# Mutating a nanobody against a helix-turn-helix protein

The target was a helix-turn-helix DNA binding domain protein from Stormageddonvirus.

Target sequence: MTTTTEPKKPPRFATGALVAHNLRRLRTETGMSQKDFSDLCHASGLAWSPARMSNAETNAVPVNAIHELVALRDLLSKLLDRHVSLDEFFEPVPDGEPDLA

Starting nanobody, numbered sequentially along the chain: QVQLQESGGGLVQAGGSLRLSCAASERNSLIVNYGWFRQGPGKEREFAAAIRWYTGKTYYADSVKGRFTISRDNDKNTVYLQMNSLKPDDTAVYYCAAGQVLGIPGYDSEDDYDYWGQGTQVTVSS

Predicted structure:
């Protein structure tokens, strides 16, 4: 990082918060509740409880493993009938976008 | 294990309408697809329509597009097939099918579905 005189302003959301926000957005796009989605995660080999899912979407317990992001991406791609890129977890949140909760 | 029960079949005049229902015995969060297939006299069973349960996205065979509408009622755990402008060629036994996430992205093959109903007869007279 730079040692300049002016500190770098953080993005609207820090990286962990962006992942949480975009995971919630993508799951909501599937139409599934956190419980139903966590059931599919579990059946697909990502042993996430509904509580773990909720904590990921609120950034209370961040998604911090690449293999978890890949598993979530693969499941979302199947459910949404399209390719979901890992980059979608890091998409900037538009100004004024409401909390998806 | 989910059980599928079709209803709503019968005899109808050409140009008429019928609505088929497919009631699932339970909500299974792992079931993400529902479809309707049909088998006419002397023909192989063919795809008619499908719906992704959670997104509501729908798919239709070319032969029924614009005339048939697949839909769902989440509260009743039921899928419907509204059939309008019926033709004698629509005469068939109609089967409801349900598939788990492993069948995605497919929707129009019998192999995409894990559970099947017994079928309901639709007969369209000229």
């Amino acid at each position: 990082m730079t040692t300049t005189t002016e500190p770098k302003k953080p993005p609207r959301f820090a990286t962990g918060a962006l992942v949480a926000h975009n995971l919630r957005r993508l799951r909501t796009e599937t139409g599934m509740s956190q419980k139903d989605f966590s059931d599919l995660c579990h059946a697909s080999g990502l042993a996430w409880s509904p509580a773990r899912m909720s904590n990921a979407e609120t950034n209370a317990v961040p998604v911090n493993a690449i293999h978890e992001l890949v598993a979530l991406r693969d499941l979302l791609s199947k459910l949404l009938d399209r390719h979901v890129s890992l980059d979608e977890f890091f998409e900037p949140v538009p100004d004024g976008e409401p909390d998806l909760a | 294990q989910v059980q599928l029960q079709e209803s709503g079949g019968g005899l109808v005049q050409a140009g008429g309408s019928l609505r088929l229902s497919c009631a699932a015995s339970e909500r299974n969060s792992l079931i993400v697809n529902y479809g309707w297939f049909r088998q006419g006299p002397g023909k192989e069973r063919e795809f008619a329509a499908a719906i992704r349960w959670y997104t509501g996205k729908t798919y239709y065979a070319d032969s029924v597009k614009g005339r048939f509408t697949i839909s769902r009622d989440n509260d009743k755990n039921t899928v419907y097939l509204q059939m309008n402008s019926l033709k004698p060629d629509d005469t068939a036994v109609y089967y409801c099918a349900a598939g788990q996430v492993l069948g995605i992205p497919g929707y129009d093959s019998e192999d995409d579905y894990d559970y099947w109903g017994q079928g309901t007869q639709v007969t369209v007279s000229s």

Every binding outcome here was judged from the interface of a predicted structure, and nothing was measured.

## Step 1. P105L

P105L was predicted to improve binding. In CDR3, the binder's proline had only grazed target D81, whereas leucine rested against target K78. Its longer nonpolar side chain may have suited the aliphatic stem of that lysine. The mutation entered the parent sequence.

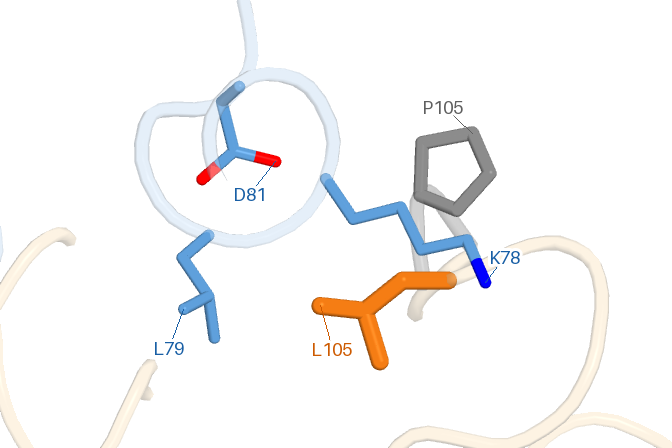
P105L beside target K78, L79 and D81, with the old side chain gray, the new one orange and target residues blue. Each close-up shows one of several predicted models, with close polar atoms joined by dashes; the discussion ignores those that don't recur across predictions.

## Step 2. S29T and R52L

With S29T and R52L, the nanobody was predicted to be a far poorer binder than the parent sequence. Binder S29 had lain against target D36 and hydrogen-bonded to D39, while binder R52 had formed a salt bridge with target D81. The variant could not be placed reliably on the target. Leucine could not have kept that charge pair, but the methyl group added by threonine may also have mattered.

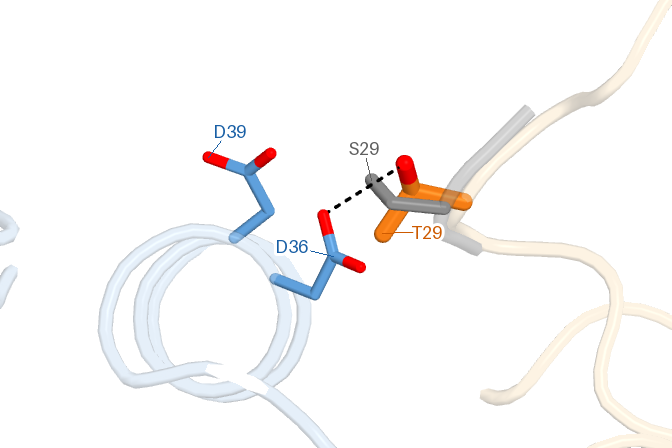
S29T beside target D36 and D39.

## Step 3. L30N and L105Y

The modelled complex with the L30N and L105Y variant held together far less tightly than that of the parent sequence. Binder L30 had sat against D39, L40 and A43 on a target helix, and binder L105 against target K78. No dependable binding mode emerged. Asparagine plausibly matched the largely nonpolar helical patch poorly, although its effect could not be separated from that of the bulkier tyrosine.

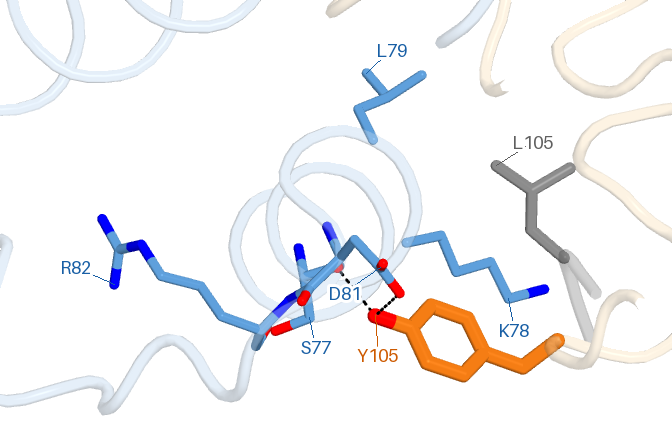
L105Y near target K78, L79 and D81.

## Step 4. Y54Q, Y59R and G103R

Y54Q, Y59R and G103R were evaluated together, and the result was a much looser predicted binder. In CDR2, Y54 had covered target M32 and D36, and Y59 had hydrogen-bonded to target D81. In CDR3, G103 had made a backbone hydrogen bond to target K78. The new contacts were uncertain, so the loss of either aromatic ring or of glycine's backbone freedom could have been responsible.

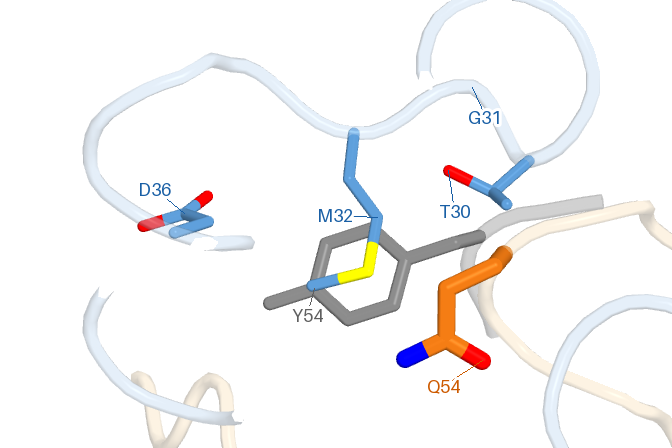
Y54Q near target T30, G31, M32 and D36.

## Step 5. R52K

With R52K present, the binder's hold on the target was expected to loosen. Lysine still touched target D81 but no longer made the salt bridge. Since the positive charge was conserved, the result suggested that this CDR2 position depended on arginine's reach or on its broad guanidinium group.

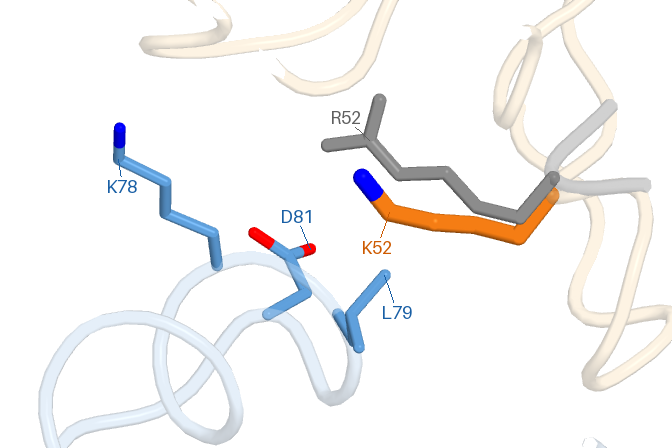
R52K beside target K78, L79 and D81.

## Step 6. L30V, V32M and V101Y

Introducing L30V, V32M and V101Y brought a steep decline in predicted binding. Binder L30 and V101 had both met target L40, and binder V32 had met target L79. The variant found no convincing position. All three replacements retained hydrophobic surface, so a mismatch of size or shape was plausible, though no single mutation could be blamed.

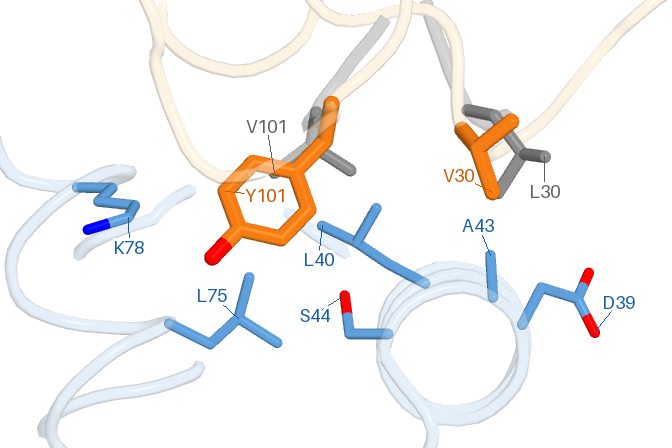
V101Y and L30V around target L40, A43, L75 and K78.

## Step 7. T55F, L102E and L105P

T55F, L102E and L105P together were predicted to improve binding. Binder T55 had simply leaned on target T30. F55 made a backbone-to-backbone hydrogen bond with that residue and reached target L80, a suitable nonpolar partner for a phenyl ring. Binder E102 brushed target K78, where leucine had made no lasting contact, and the restored P105 gave up the contact gained in step 1.

Elsewhere, binder R27 gained a salt bridge to target D36, binder Y54 reached target G31, and binder V101 met target K78. F55 showed the clearest local gains, but its contribution was not isolated. All three mutations passed into the parent sequence.

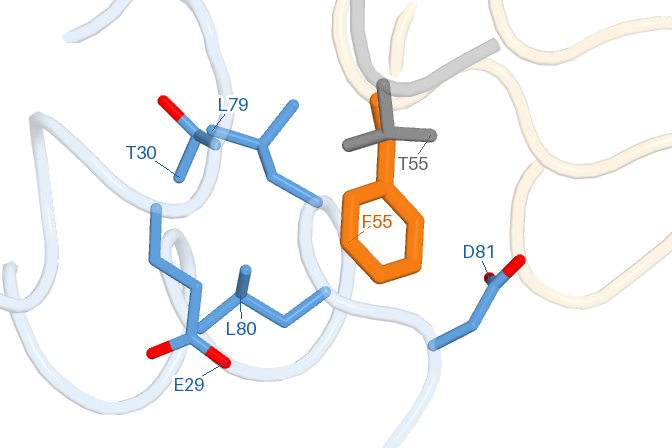
T55F among target E29, T30, L79, L80 and D81.

## Step 8. L30I, R52K and Y59F

L30I, R52K and Y59F gave what was computed to be a far poorer binder than the new parent sequence. Binder I30 kept target L40 and A43 but lost D39. Binder K52 and F59 both touched target D81, without the former salt bridge and hydrogen bond. Although binder V32 gained target L40, the bridge from binder R27 to target D36 disappeared, as did the contacts of binder Y54 with target G31 and binder K57 with target D81. The disturbance thus spanned CDR1 and CDR2.

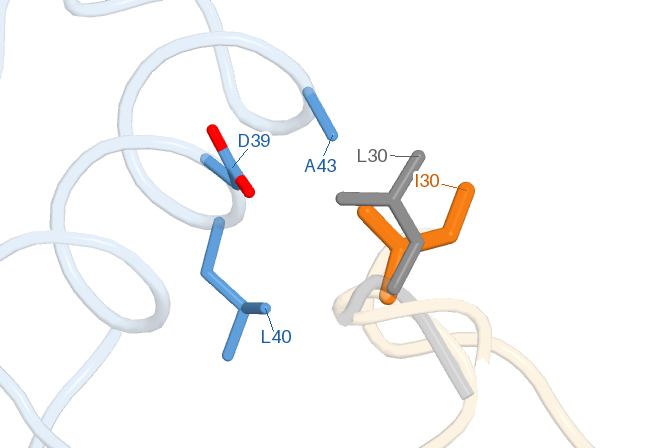
L30I against target D39, L40 and A43.

## Step 9. L30E, Y54N and V101S

The L30E, Y54N and V101S variant bound far less tightly in the prediction, and its placement was unreliable. Binder L30 and V101 had shared target L40, while binder Y54 had spanned target G31, M32 and D36. Polar replacements probably stripped away useful hydrophobic surface, and the glutamate may also have been repelled by target D39.

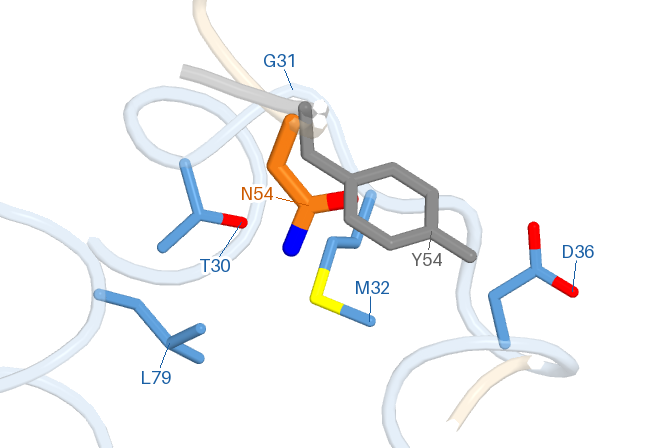
Y54N near target G31, M32 and D36, with the variant superimposed on the earlier design's pose.

## Step 10. Y54H and F55V

The pair under evaluation was Y54H and F55V, and it produced a much looser predicted binder. Binder H54 retained target M32 but lost G31 and D36. Binder V55 touched target T30 without the backbone hydrogen bond or the contact with target L80. The smaller side chains apparently could not cover the surface that two large neighbouring rings had occupied.

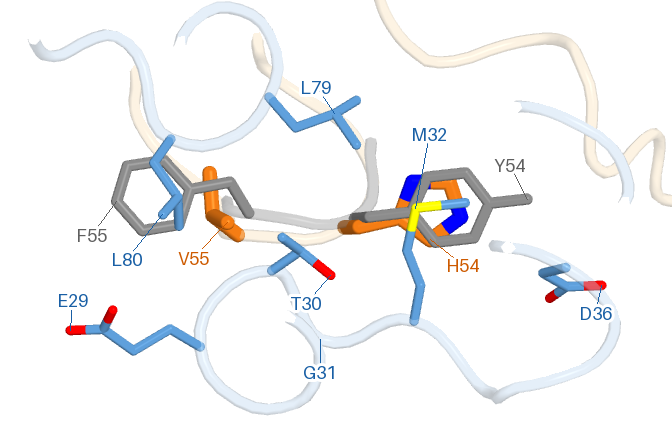
Y54H and F55V near target T30, G31, M32, D36 and L80.

## Step 11. Y59F and Q100G

With Y59F and Q100G in place, the binder's hold was predicted to tighten. Removing the tyrosine hydroxyl ended its hydrogen bond to target D81 and left only a glancing contact. Binder position 100 had no persistent target partner before or after, and binder V101 lost target K78. The contacts did not explain the gain, though glycine might have eased the CDR3 conformation. Both mutations joined the parent sequence.

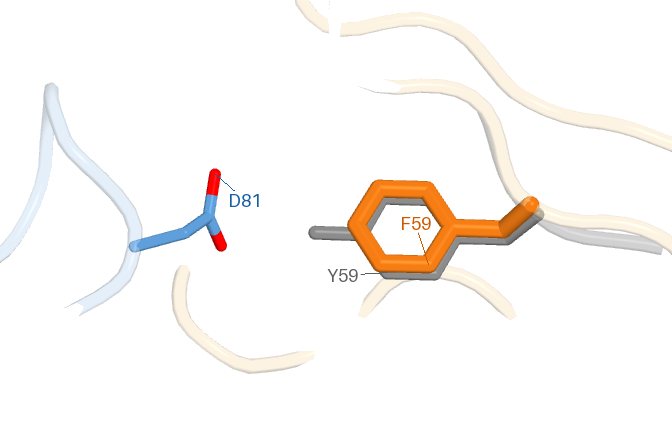
Y59F beside target D81.

## Step 12. R52K and K57S

Introducing R52K and K57S led to a large fall in computed binding. Binder K52 kept a salt bridge to target D81 and added a hydrogen bond to the backbone of target L80. Binder S57 hydrogen-bonded to target D81, against which K57 had only rested, while binder S29 lost its packing against target D39. A salt bridge was evidently not enough, and lysine may have made it at the expense of the fit elsewhere.

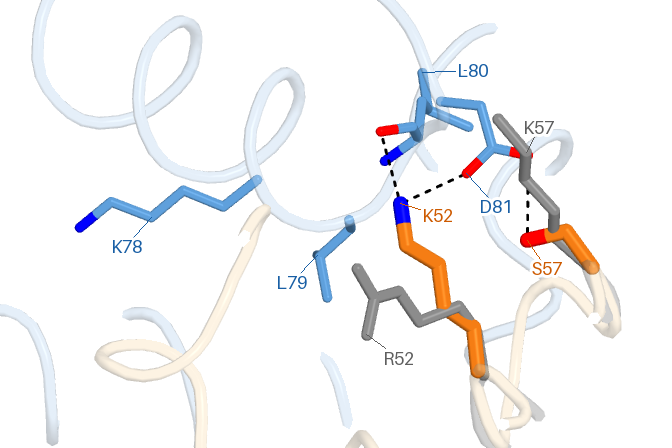
R52K and K57S near target K78, L79, L80 and D81.

## Step 13. L30I, R52K and K57S

Carrying L30I, R52K and K57S, the nanobody was expected to be a far poorer binder than the parent sequence. Binder K52 and S57 repeated the polar contacts of step 12, and binder F55 gained target D81. Binder I30 again held target L40 and A43 while losing D39, and it did not rescue the CDR2 pair.

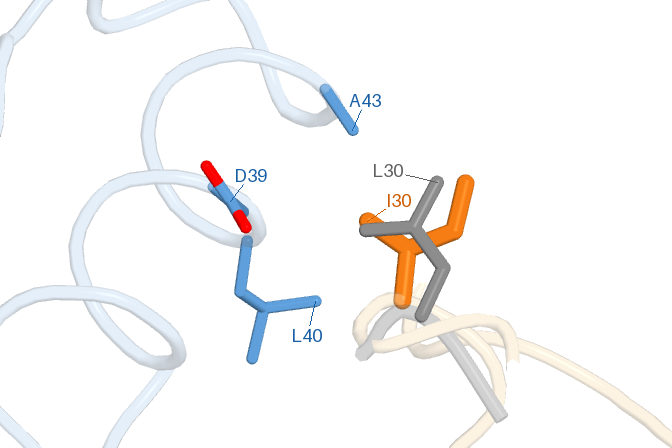
L30I beside target D39, L40 and A43.

## Step 14. R27E, L30P and F59N

The complex with the R27E, L30P and F59N variant was modelled as far weaker, with no trustworthy arrangement of the partners. R27E reversed the charge that had paired with target D36. Proline removed the leucine lying along the target helix and may have distorted CDR1. Binder F59 had scarcely met target D81, but its replacement could not be assumed harmless.

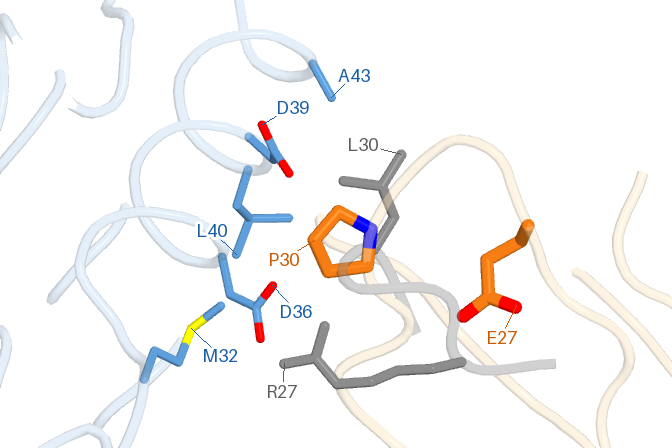
L30P and R27E near target D36, D39, L40 and A43.

## Step 15. R27E, R52I and V101I

When R27E, R52I and V101I were evaluated, a much looser binder was predicted, and its contacts could not be assigned with confidence. The arginines that had bridged to target D36 and D81 were both gone, which plausibly spoiled the match to this acidic surface. Any effect of enlarging binder V101 beside target L40 remained unresolved.

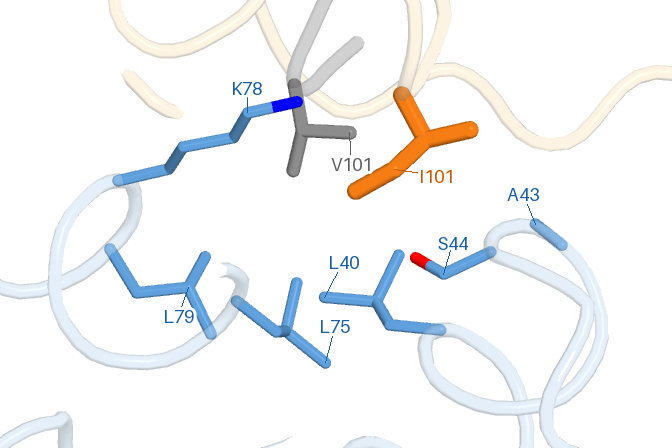
V101I among target L40, A43, L75, K78 and L79.

## Step 16. R52K

With R52K alone in the current parent sequence, the binder's hold was predicted to loosen greatly. Lysine touched target D81 without a salt bridge and hydrogen-bonded to the backbone of target K78. Binder K57 took over the bridge, while binder F59 and V101 settled against target D81 and K78, respectively. However, packing was lost between binder S29 and target D39, and between binder I104 and target K78. Arginine therefore seemed to support the wider fit as well as supplying a charge.

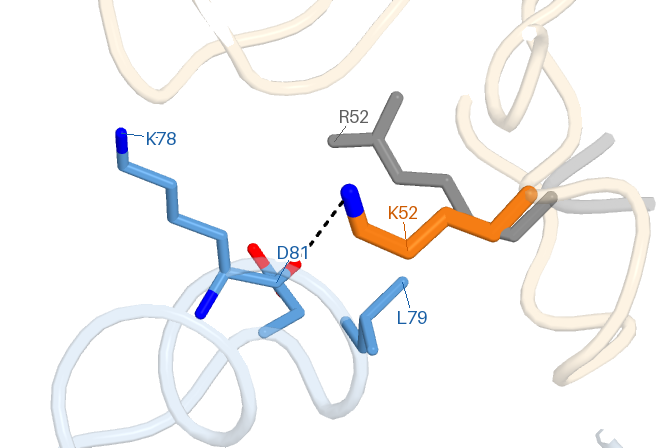
R52K near target K78, L79 and D81.

## Step 17. L30I and S109R

Introducing L30I and S109R produced a decline in predicted binding. Binder I30 touched only target L40, giving up D39 and A43, and binder position 109 made no steady contact in either form. Isoleucine, which branches closer to the backbone, probably fitted the helix less well than leucine, although an indirect effect of the new arginine was not excluded.

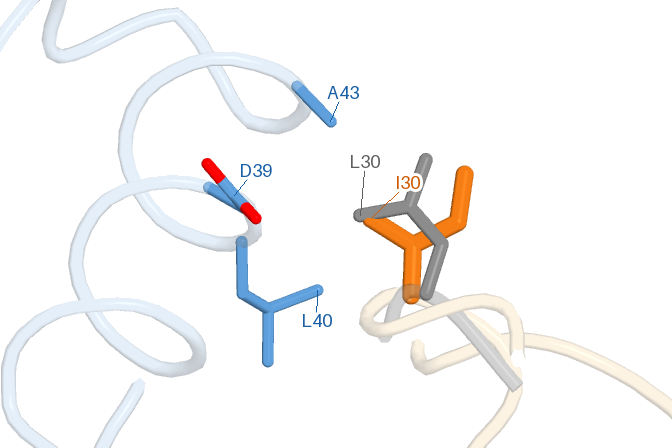
L30I alongside target D39, L40 and A43.

## Step 18. K57S

K57S made no appreciable difference to predicted binding. Serine exchanged lysine's packing against target D81 for a hydrogen bond, and binder F55 also came against that aspartate. This tolerance pointed to R52K as the main liability in step 12. The mutation was not carried forward.

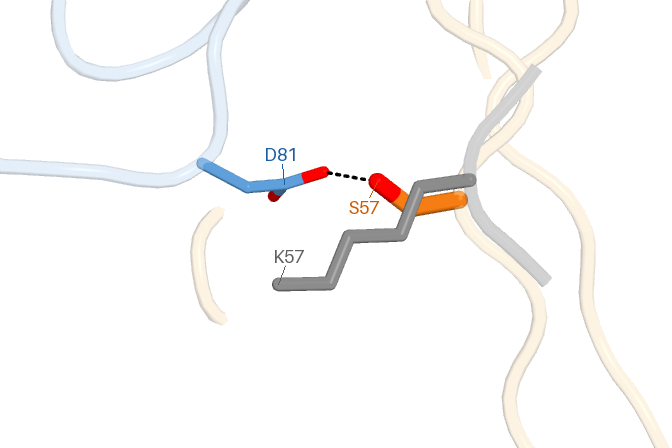
K57S beside target D81.

## The final design and what the target favored

The best design arose in step 11 and was predicted to bind far better than the starting nanobody. It carried T55F, Y59F, Q100G and L102E, with position 105 returned to proline.

Final sequence: QVQLQESGGGLVQAGGSLRLSCAASERNSLIVNYGWFRQGPGKEREFAAAIRWYFGKTFYADSVKGRFTISRDNDKNTVYLQMNSLKPDDTAVYYCAAGGVEGIPGYDSEDDYDYWGQGTQVTVSS

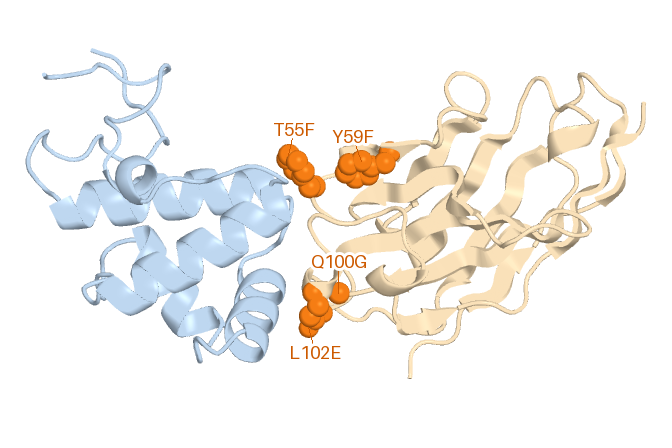
The final complex, with the target pale blue, the binder pale orange and side chains that differ from the start as orange spheres.

The predictions favored a binder that covered the target's nonpolar patches and paired with the aspartates beside them. In CDR1, this meant a positive R27 for target D36, a small hydrogen-bonding S29 for target D39, and leucine at position 30 across target D39, L40 and A43. Aliphatic side chains completed the packing, with binder V32 and V101 on target L40 and binder I104 on target K78.

In CDR2, the clearest preference was arginine at position 52, opposite target D81. Large aromatic residues were favored at binder positions 54 and 55, against target T30 to M32, D36 and L80. Binder position 57 accepted serine, and the hydroxyl of binder Y59 was dispensable, at least alongside Q100G.

Above all, the predictions argued against replacing R52, even with lysine. On the less direct evidence of combined mutations, they also disfavored replacing L30, shrinking the rings at positions 54 and 55, and placing negative charge opposite the target's aspartates.